# Reading a Basic Groove with a Greasy Floor: A Minibinder Against a DUF3800 Protein

The target is a bacterial DUF3800 domain-containing protein, and the binder is an 80-residue helical minibinder. The site poses a double problem. Much of its rim is positively charged, with arginines and lysines on both helices and loops, which invites acidic side chains. Among them lies a small hydrophobic patch of isoleucine, valine and proline, which invites greasy ones. A tryptophan and a tyrosine add aromatic surface, and an aspartate breaks the positive pattern. A good binder must place each kind of side chain against the right neighbor.

Every structure here is computed, and each reported effect rests on how a structure prediction model scores the interface, not on a measurement. Whether any of these designs binds in reality is unknown.

Target sequence: MYQIYVDDSRDGHLCVFSALAVFSDRWREAFSMVRQFRRDLRDRDGIPVHTEFHAWKFVSGRGRLGERIVPKVRRCEIFKDALRMVAGLPGARLFSVVFPAHAEERAFERLLNRIHRTMEAWDSRAIRICDQGKETVYTRLTRRMGVYNPIPSCYGTWPGTGRMRNIPIDRILEDPVFKRSDPSYFIQLVDFCAYSLLRQERPIPSKTRYGLDQAFALLSPIYVREASRHDPDGIIRP

Starting binder sequence: GLLGLGDDSSPEEIARLERMAEDLAAIIAAIRDSPDYSDDEDDDEDEEYAERHATPAQRELDLYFLMFDEVLEALARRRR

Backbone model:
Amino acid sequence: MYQIYVDDSRDGHLCVFSALAVFSDRWREAFSMVRQFRRDLRDRDGIPVHTEFHAWKFVSGRGRLGERIVPKVRRCEIFKDALRMVAGLPGARLFSVVFPAHAEERAFERLLNRIHRTMEAWDSRAIRICDQGKETVYTRLTRRMGVYNPIPSCYGTWPGTGRMRNIPIDRILEDPVFKRSDPSYFIQLVDFCAYSLLRQERPIPSKTRYGLDQAFALLSPIYVREASRHDPDGIIRP
Amino acid sequence: GLLGLGDDSSPEEIARLERMAEDLAAIIAAIRDSPDYSDDEDDDEDEEYAERHATPAQRELDLYFLMFDEVLEALARRRR
């Protein structure tokens, strides 16, 4: 079974999602690595282990990280180091979605459909853990798609059912679990993943100077490439 | 750069750059610790909106961070 941490990042043009899937049997090992990463930041940079990270604020120099002032260049190196650590987590895989900003609900539906199909292929199941803020919309979509989820065939028709087939997302268990990011390292890390995807797709000068437009590529070892046949990195697009 | 730093690697110039770095860190800390400064602007996900609507204090802080990075880069170059 997988625990899948989901977050989005957006600007006026794009809405992106990252879904960090951690295999339950490897979760304690992955968490131990994340905890050690935070302890290393405490010892090296003076950042308390309980300091909450928000991706764009972190790399922009916003927010208090501890008694010391951590310069932006160091914050951006920490951001990239965090992505390298995520790429090395045992049993971790990453789903990625890039849609137009106005199509957030469609992007979330496509993400769930691809997670479901991937869980079928892996003979597994998943629960989702989401950042707080969109409980009503995501819960409503989940409950509908668990019962009625009409999917068109990629070949024009389904055998015996015509153009559409009901494929409930029954490999995704329960309503989404909504957590605050301040007690959850994995929610903070999936925020970093989503932000790195946004900066790859939408570079801005204030972050390109620190190489953040190339940071998403650090996650390449864990991409679920089979999540999209039309993108070499498995990025789900319209 | 913003500070117009040269390539002098004398012990005096390195000491001056180290003092500048300390001063910039102290300025950044003072701005953040000011009762007039707030990081509790909306928690929306739109960074570009937040940058366009940055307060004067937030814009000043951003400038001091750029200066801080420039001084630290200059120190790093002199130690290579």

In the starting model, the binder's helix 1 lies over the target's Ile69. Helix 3 sends Glu47 and Glu51 toward the target's basic residues, and helix 4 sets Phe65, Phe68 and Leu72 along the hydrophobic patch. This is the first current lead.

## I28V and F68R

This design trims Ile28 on helix 1 to valine and turns Phe68 on helix 4 into arginine. The pair is strongly disfavored by the calculation, so the lead is unchanged. In the lead, Ile28 rests on the target's Ile69, while Phe68 covers Ile69 and Pro71. With both replacements the model no longer settles on a reliable placement, so there are no new contacts to interpret. A charged arginine is probably a poor substitute for an aromatic ring on this greasy patch, but the pair was not separated.

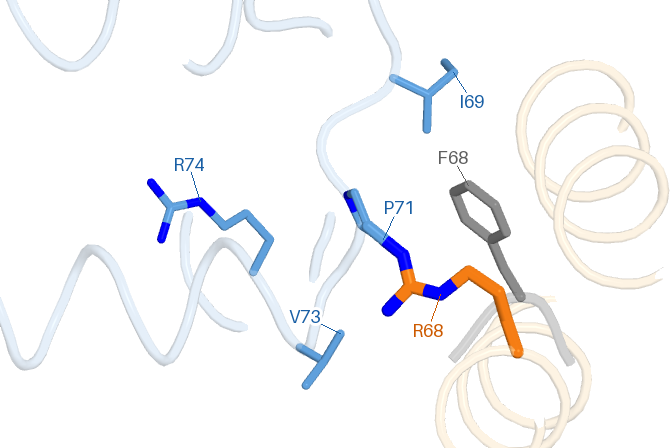
F68R on the binder, with the old side chain in gray, the new one in orange and the target's Ile69, Pro71, Val73 and Arg74 in blue. Dashes in these pictures mark polar contacts in a single prediction; the description keeps to bonds found in a majority of the models.

## L72A

Leu72, near the end of helix 4, is shortened to alanine. This design scores above the lead and replaces it. Leu72 touches the target's Pro71, and the smaller Ala72 still does. Elsewhere, the binder's Glu48 gains a salt bridge with the target's Arg202, and both Glu47 and Glu48 now touch Ile204, while Ala50 loses Trp56. One plausible reading is that the bulk of leucine is not needed against Pro71, and that a smaller residue lets the rest of the interface fit better.

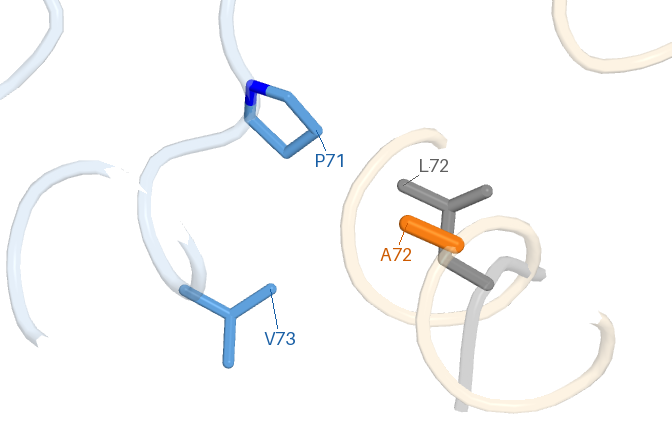
L72A on the binder, beside the target's Pro71 and Val73.

## E48L and F65N

Here Glu48 on helix 3 becomes leucine and Phe65 on helix 4 becomes asparagine. Predicted affinity falls far below that of the lead, which stays in place. Glu48 has a mixed position: it pairs with the target's Arg202 and touches Ile204, but also sits near the like-charged Asp11. Phe65 spreads over Gly61, Ile69, Pro71 and Lys72. The model gives no trustworthy pose for the double variant. Small, polar asparagine likely covers the hydrophobic patch poorly, though the loss of Glu48's charge may contribute too.

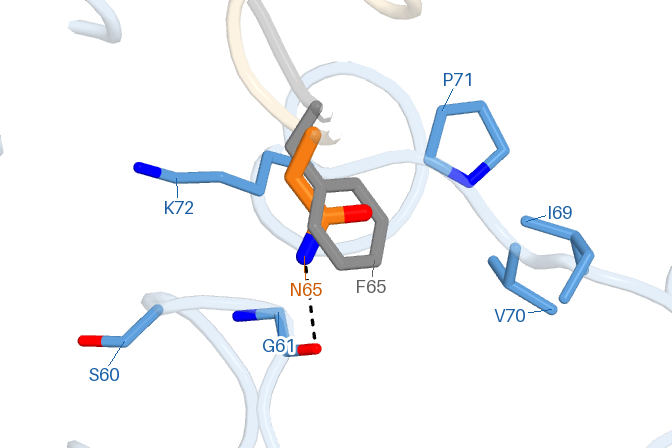
F65N on the binder, facing the target's Ser60, Gly61, Ile69, Val70, Pro71 and Lys72.

## F65D and E73I

Phe65 is now replaced by aspartate, alongside a change of Glu73, further along helix 4, to isoleucine. The combination is predicted to be severely deleterious, and neither replacement is kept. Asp65 forms a salt bridge with the target's Lys72 but gives up Gly61, Ile69 and Pro71. Ile73 keeps the contact with the target's Val73 that Glu73 already had. The new salt bridge evidently does not rescue the design, and the lost hydrophobic cover at position 65 is a likely contributor.

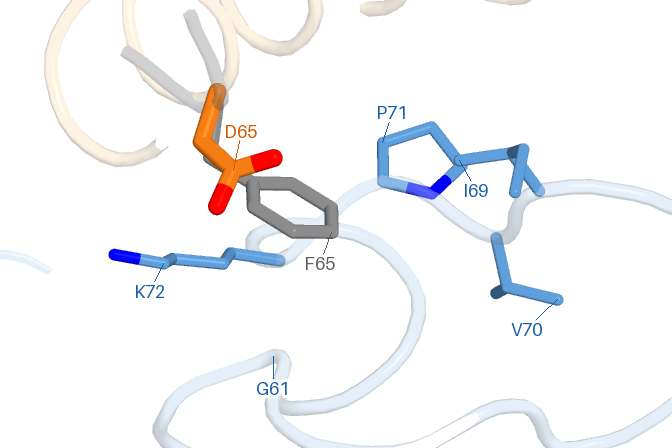
F65D on the binder, with the target's Gly61, Ile69, Val70, Pro71 and Lys72.

## F65M

Tested alone, methionine at position 65 is predicted to be neutral, and the lead keeps its phenylalanine. Met65 still packs against the target's Gly61 and Ile69 but loses Pro71 and Lys72. Around it, Glu48 gains a hydrogen bond to the backbone of Gly12, while Glu47 loses its contact with Ile204. Methionine is long and hydrophobic, which may be why it can stand in for the aromatic ring without a clear gain or loss.

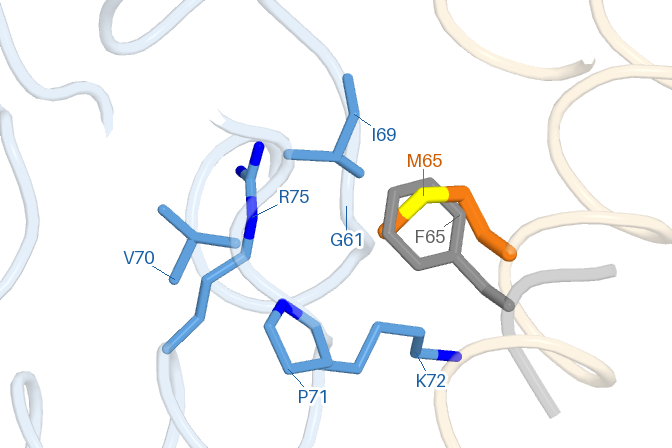
F65M on the binder, near the target's Gly61, Ile69, Val70, Pro71, Lys72 and Arg75.

## E51K

Glu51 on helix 3 has its charge reversed to lysine. The calculation disfavors this single replacement, and the lead stands. Glu51 hydrogen-bonds to the target's Ser206 and forms a salt bridge with Lys207; Lys51 holds no lasting contact with the target. Asp40 picks up a salt bridge with the target's Arg62, but that does not make up the difference. Placing a positive charge where the target is already positive is the simplest explanation.

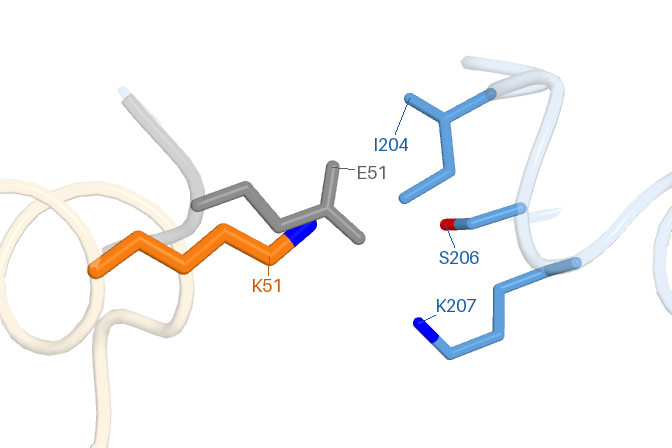
E51K on the binder, opposite the target's Ile204, Ser206 and Lys207.

## L66H

On helix 4, Leu66 gives way to histidine. This design scores below the lead and is set aside. Leu66 makes only marginal contact with the target's Arg209 and Tyr210, whereas His66 gains a hydrogen bond to Arg209. On contacts alone the replacement looks like an improvement, so they do not explain the result.

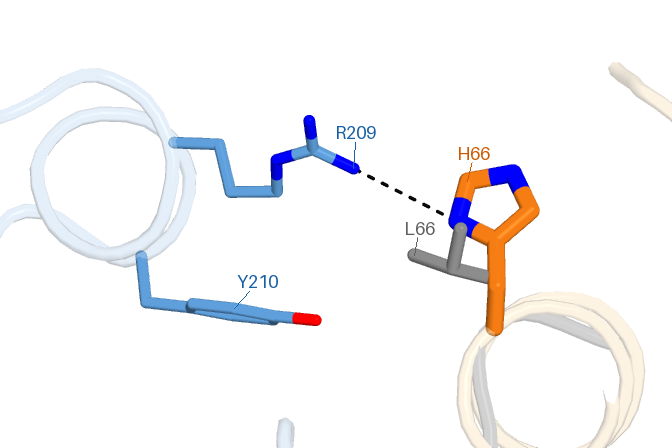
L66H on the binder, beside the target's Arg209 and Tyr210.

## A29V and E47Y

Ala29 on helix 1 is enlarged to valine, and Glu47 on helix 3 becomes tyrosine. Together they are expected to reduce affinity greatly, and both are dropped. Val29 keeps the contact with the target's Ile69. Tyr47 still packs on Trp56 and Tyr195, but the hydrogen bonds to Ser60 and Tyr195, the salt bridges with Arg199 and Lys207, and the contact with Ile204 all disappear. Loss of the negative charge among basic residues probably matters, although the added bulk at position 29 cannot be excluded.

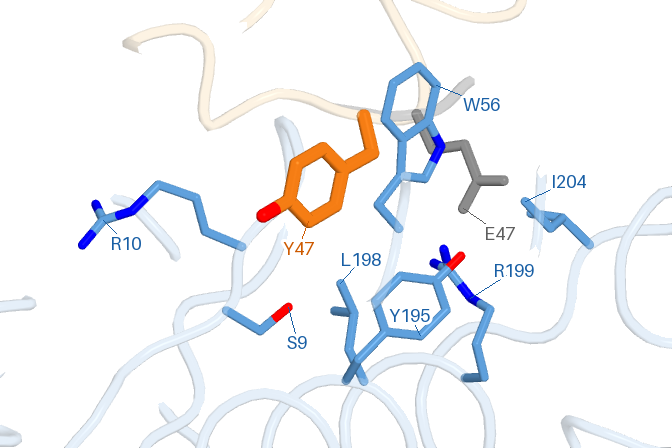
E47Y on the binder, among the target's Ser9, Arg10, Trp56, Tyr195, Leu198, Arg199 and Ile204.

## Q58K and E73I

Gln58, on helix 4, becomes lysine, and E73I is tried again in this new company. The pair is favored by the calculation and both replacements enter the current lead. Lys58 still packs on the target's Arg62, now with two positive charges close together. Ile73 keeps the contact with Val73. A hydrophobic partner for valine is the easier benefit to rationalize, but the two replacements were never separated.

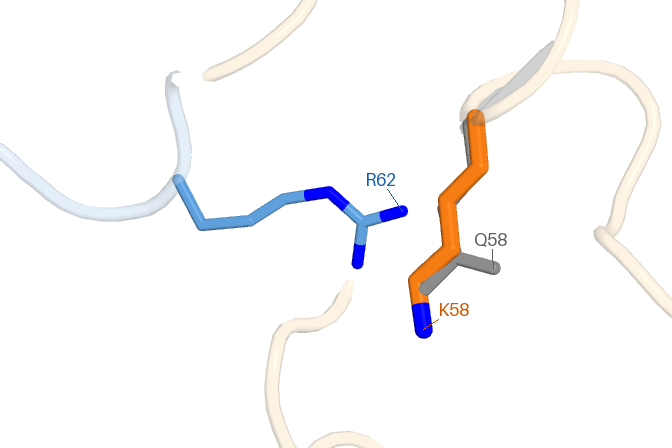
Q58K on the binder, next to the target's Arg62.

## R32P and D62R

Arg32 on helix 1 becomes proline while Asp62 on helix 4 becomes arginine. Predicted affinity drops sharply, leaving the lead as it was. Arg32 packs on the target's Arg64 despite their like charges, and Asp62 lies near Ser60, Arg62 and Lys72 with only light contact. The variant has no dependable predicted pose. Proline tends to disrupt helices, and arginine adds positive charge beside a basic stretch; either could be responsible.

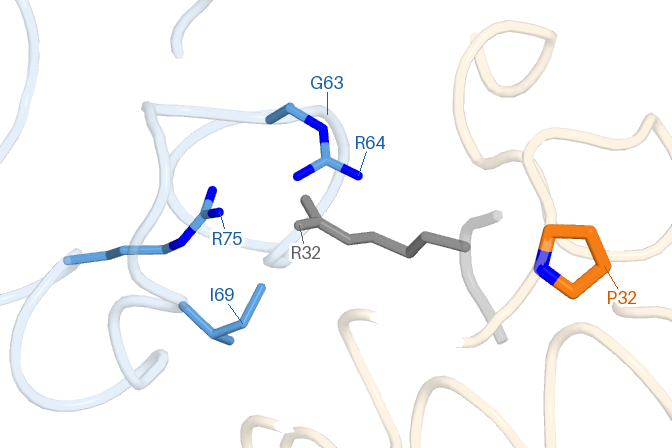
R32P laid onto the earlier design's pose, with the target's Gly63, Arg64, Ile69 and Arg75.

## K58R and D62E

Both replacements on helix 4 preserve charge: Lys58 becomes arginine and Asp62 becomes glutamate. Their combined effect is predicted to be neutral, and the lead is retained. Arg58 adds a hydrogen bond to the backbone of the target's Ser60, and Glu62 forms a salt bridge with Lys72. Meanwhile Asp42 loses Trp56, and Asp46 loses its contacts with Asp11 and Gly12. These gains and losses may offset one another.

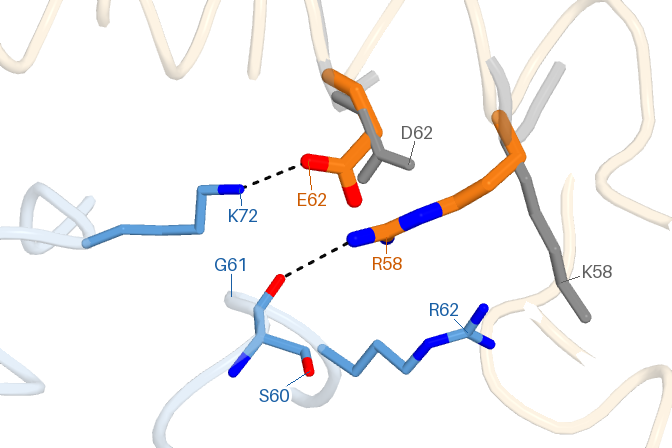
K58R and D62E on the binder, around the target's Ser60, Gly61, Arg62 and Lys72.

## A29R and E47R

Arginine is placed at both position 29 on helix 1 and position 47 on helix 3. This design ranks below the lead, which does not change. Arg29 still packs on the target's Ile69. Arg47 keeps only Trp56, losing Tyr195, Ile204 and the salt bridges with Arg199 and Lys207. A positive side chain is an unlikely match for those basic neighbors, though the share owed to each replacement is unresolved.

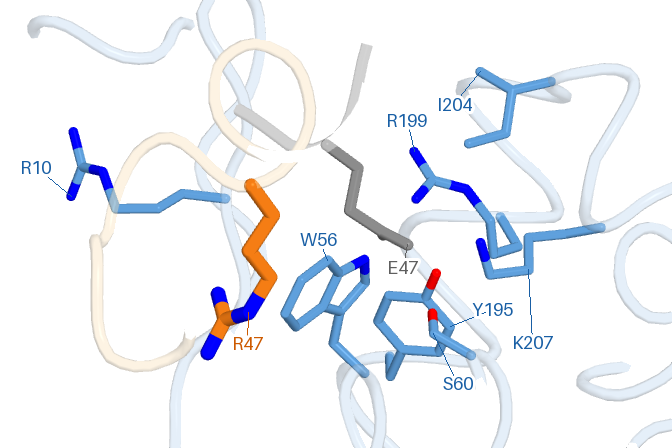
E47R on the binder, near the target's Arg10, Trp56, Ser60, Tyr195, Arg199, Ile204 and Lys207.

## R32E and D46L

Arg32 is reversed to glutamate, and Asp46, in the loop before helix 3, becomes leucine. The calculation finds no meaningful change, so neither is adopted. Glu32 exchanges a like-charge approach to the target's Arg64 for a salt bridge. Leu46 packs on Arg10 and Asp11 but lacks the hydrogen bond Asp46 made to the backbone of Gly12, and Glu48 loses its salt bridge with Arg202. A local benefit at position 32 may be cancelled by losses elsewhere.

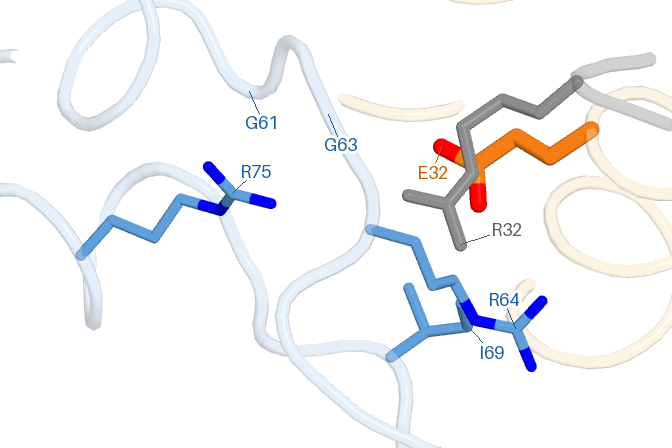
R32E on the binder, facing the target's Gly61, Gly63, Arg64, Ile69 and Arg75.

## R32Y and R80Q

Tyrosine now takes position 32, and Arg80, at the chain's end, becomes glutamine. The pair is predicted to be beneficial and becomes the current lead. Tyr32 hydrogen-bonds to the backbone of the target's Gly61 and Gly63 and to Arg75, and packs on Gly63, Arg64 and Ile69. Residue 80 has no lasting contact before or after. Tyrosine's mix of aromatic surface and polar hydroxyl plausibly suits this mixed spot, but the contribution of R80Q was not tested separately.

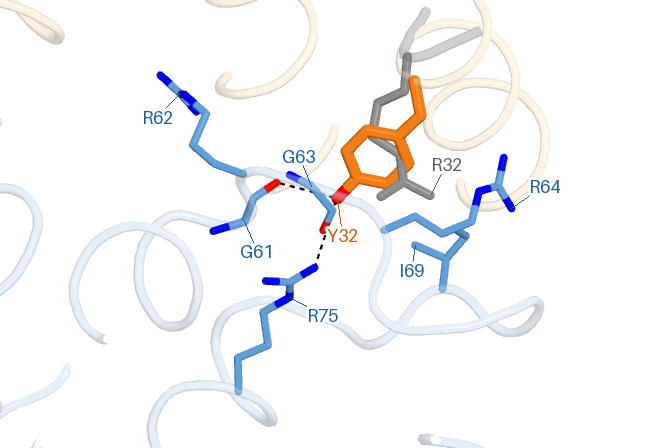
R32Y on the binder, among the target's Gly61, Arg62, Gly63, Arg64, Ile69 and Arg75.

## F65I

Position 65 is revisited with isoleucine alone. The design scores below the current lead, so Phe65 remains. Ile65 packs on the target's Gly61 and Arg62 but no longer on Ile69, Pro71 or Lys72. Tyr32 also loses its hydrogen bond to Arg75. Isoleucine is hydrophobic but shorter in reach than phenylalanine or methionine, which may explain the poorer cover.

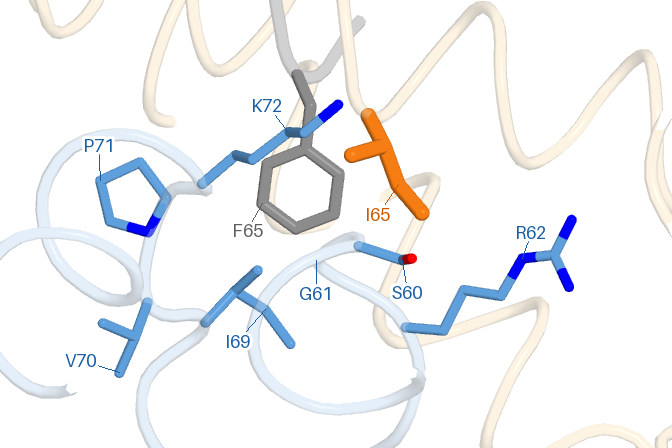
F65I on the binder, with the target's Ser60, Gly61, Arg62, Ile69, Val70, Pro71 and Lys72.

## The final design

The best design overall is the one that carries L72A, Q58K, E73I, R32Y and R80Q. It is predicted to be far better than the starting binder, with a confidently modelled interface.

Final binder sequence: GLLGLGDDSSPEEIARLERMAEDLAAIIAAIYDSPDYSDDEDDDEDEEYAERHATPAKRELDLYFLMFDEVAIALARRRQ

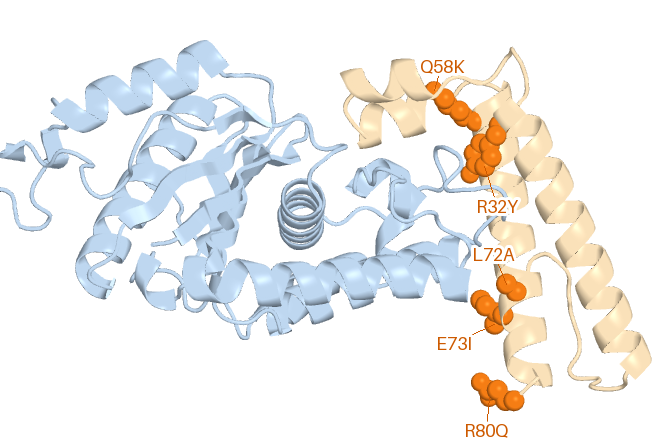
The whole final complex, with the target in pale blue, the binder in pale orange and the side chains that differ from the start as orange spheres.

## What this target wants from a binder

The predictions favor a binder that matches the site's two characters separately. Against the target's Ile69 and Pro71, position 65 needs a large, flexible or aromatic hydrophobic side chain: phenylalanine is best supported, methionine is comparable, and isoleucine is worse. Aspartate and asparagine appear only in failing pairs. Phe68 covers the same patch and is best kept, though its arginine variant was also tested in a pair. At position 72, small alanine is preferred to leucine beside Pro71.

Against the basic residues, acidic side chains are favored. Glu51, facing Ser206 and Lys207, has the clearest support, because reversing its charge alone is harmful. Glu47 joins Trp56 and Tyr195 to Arg199 and Lys207; tyrosine and arginine both do poorly there, each alongside a change at Ala29. At position 62 an acidic residue seems the safer choice.

Position 32 appears to suit tyrosine, which meets the glycine backbone, Arg64, Ile69 and Arg75 together. Isoleucine at 73 and lysine at 58 are favored as a pair, without proof of either alone. What to avoid is positive charge facing Lys207, polar or short side chains at position 65, and trusting a single new hydrogen bond: L66H gains one and still scores worse.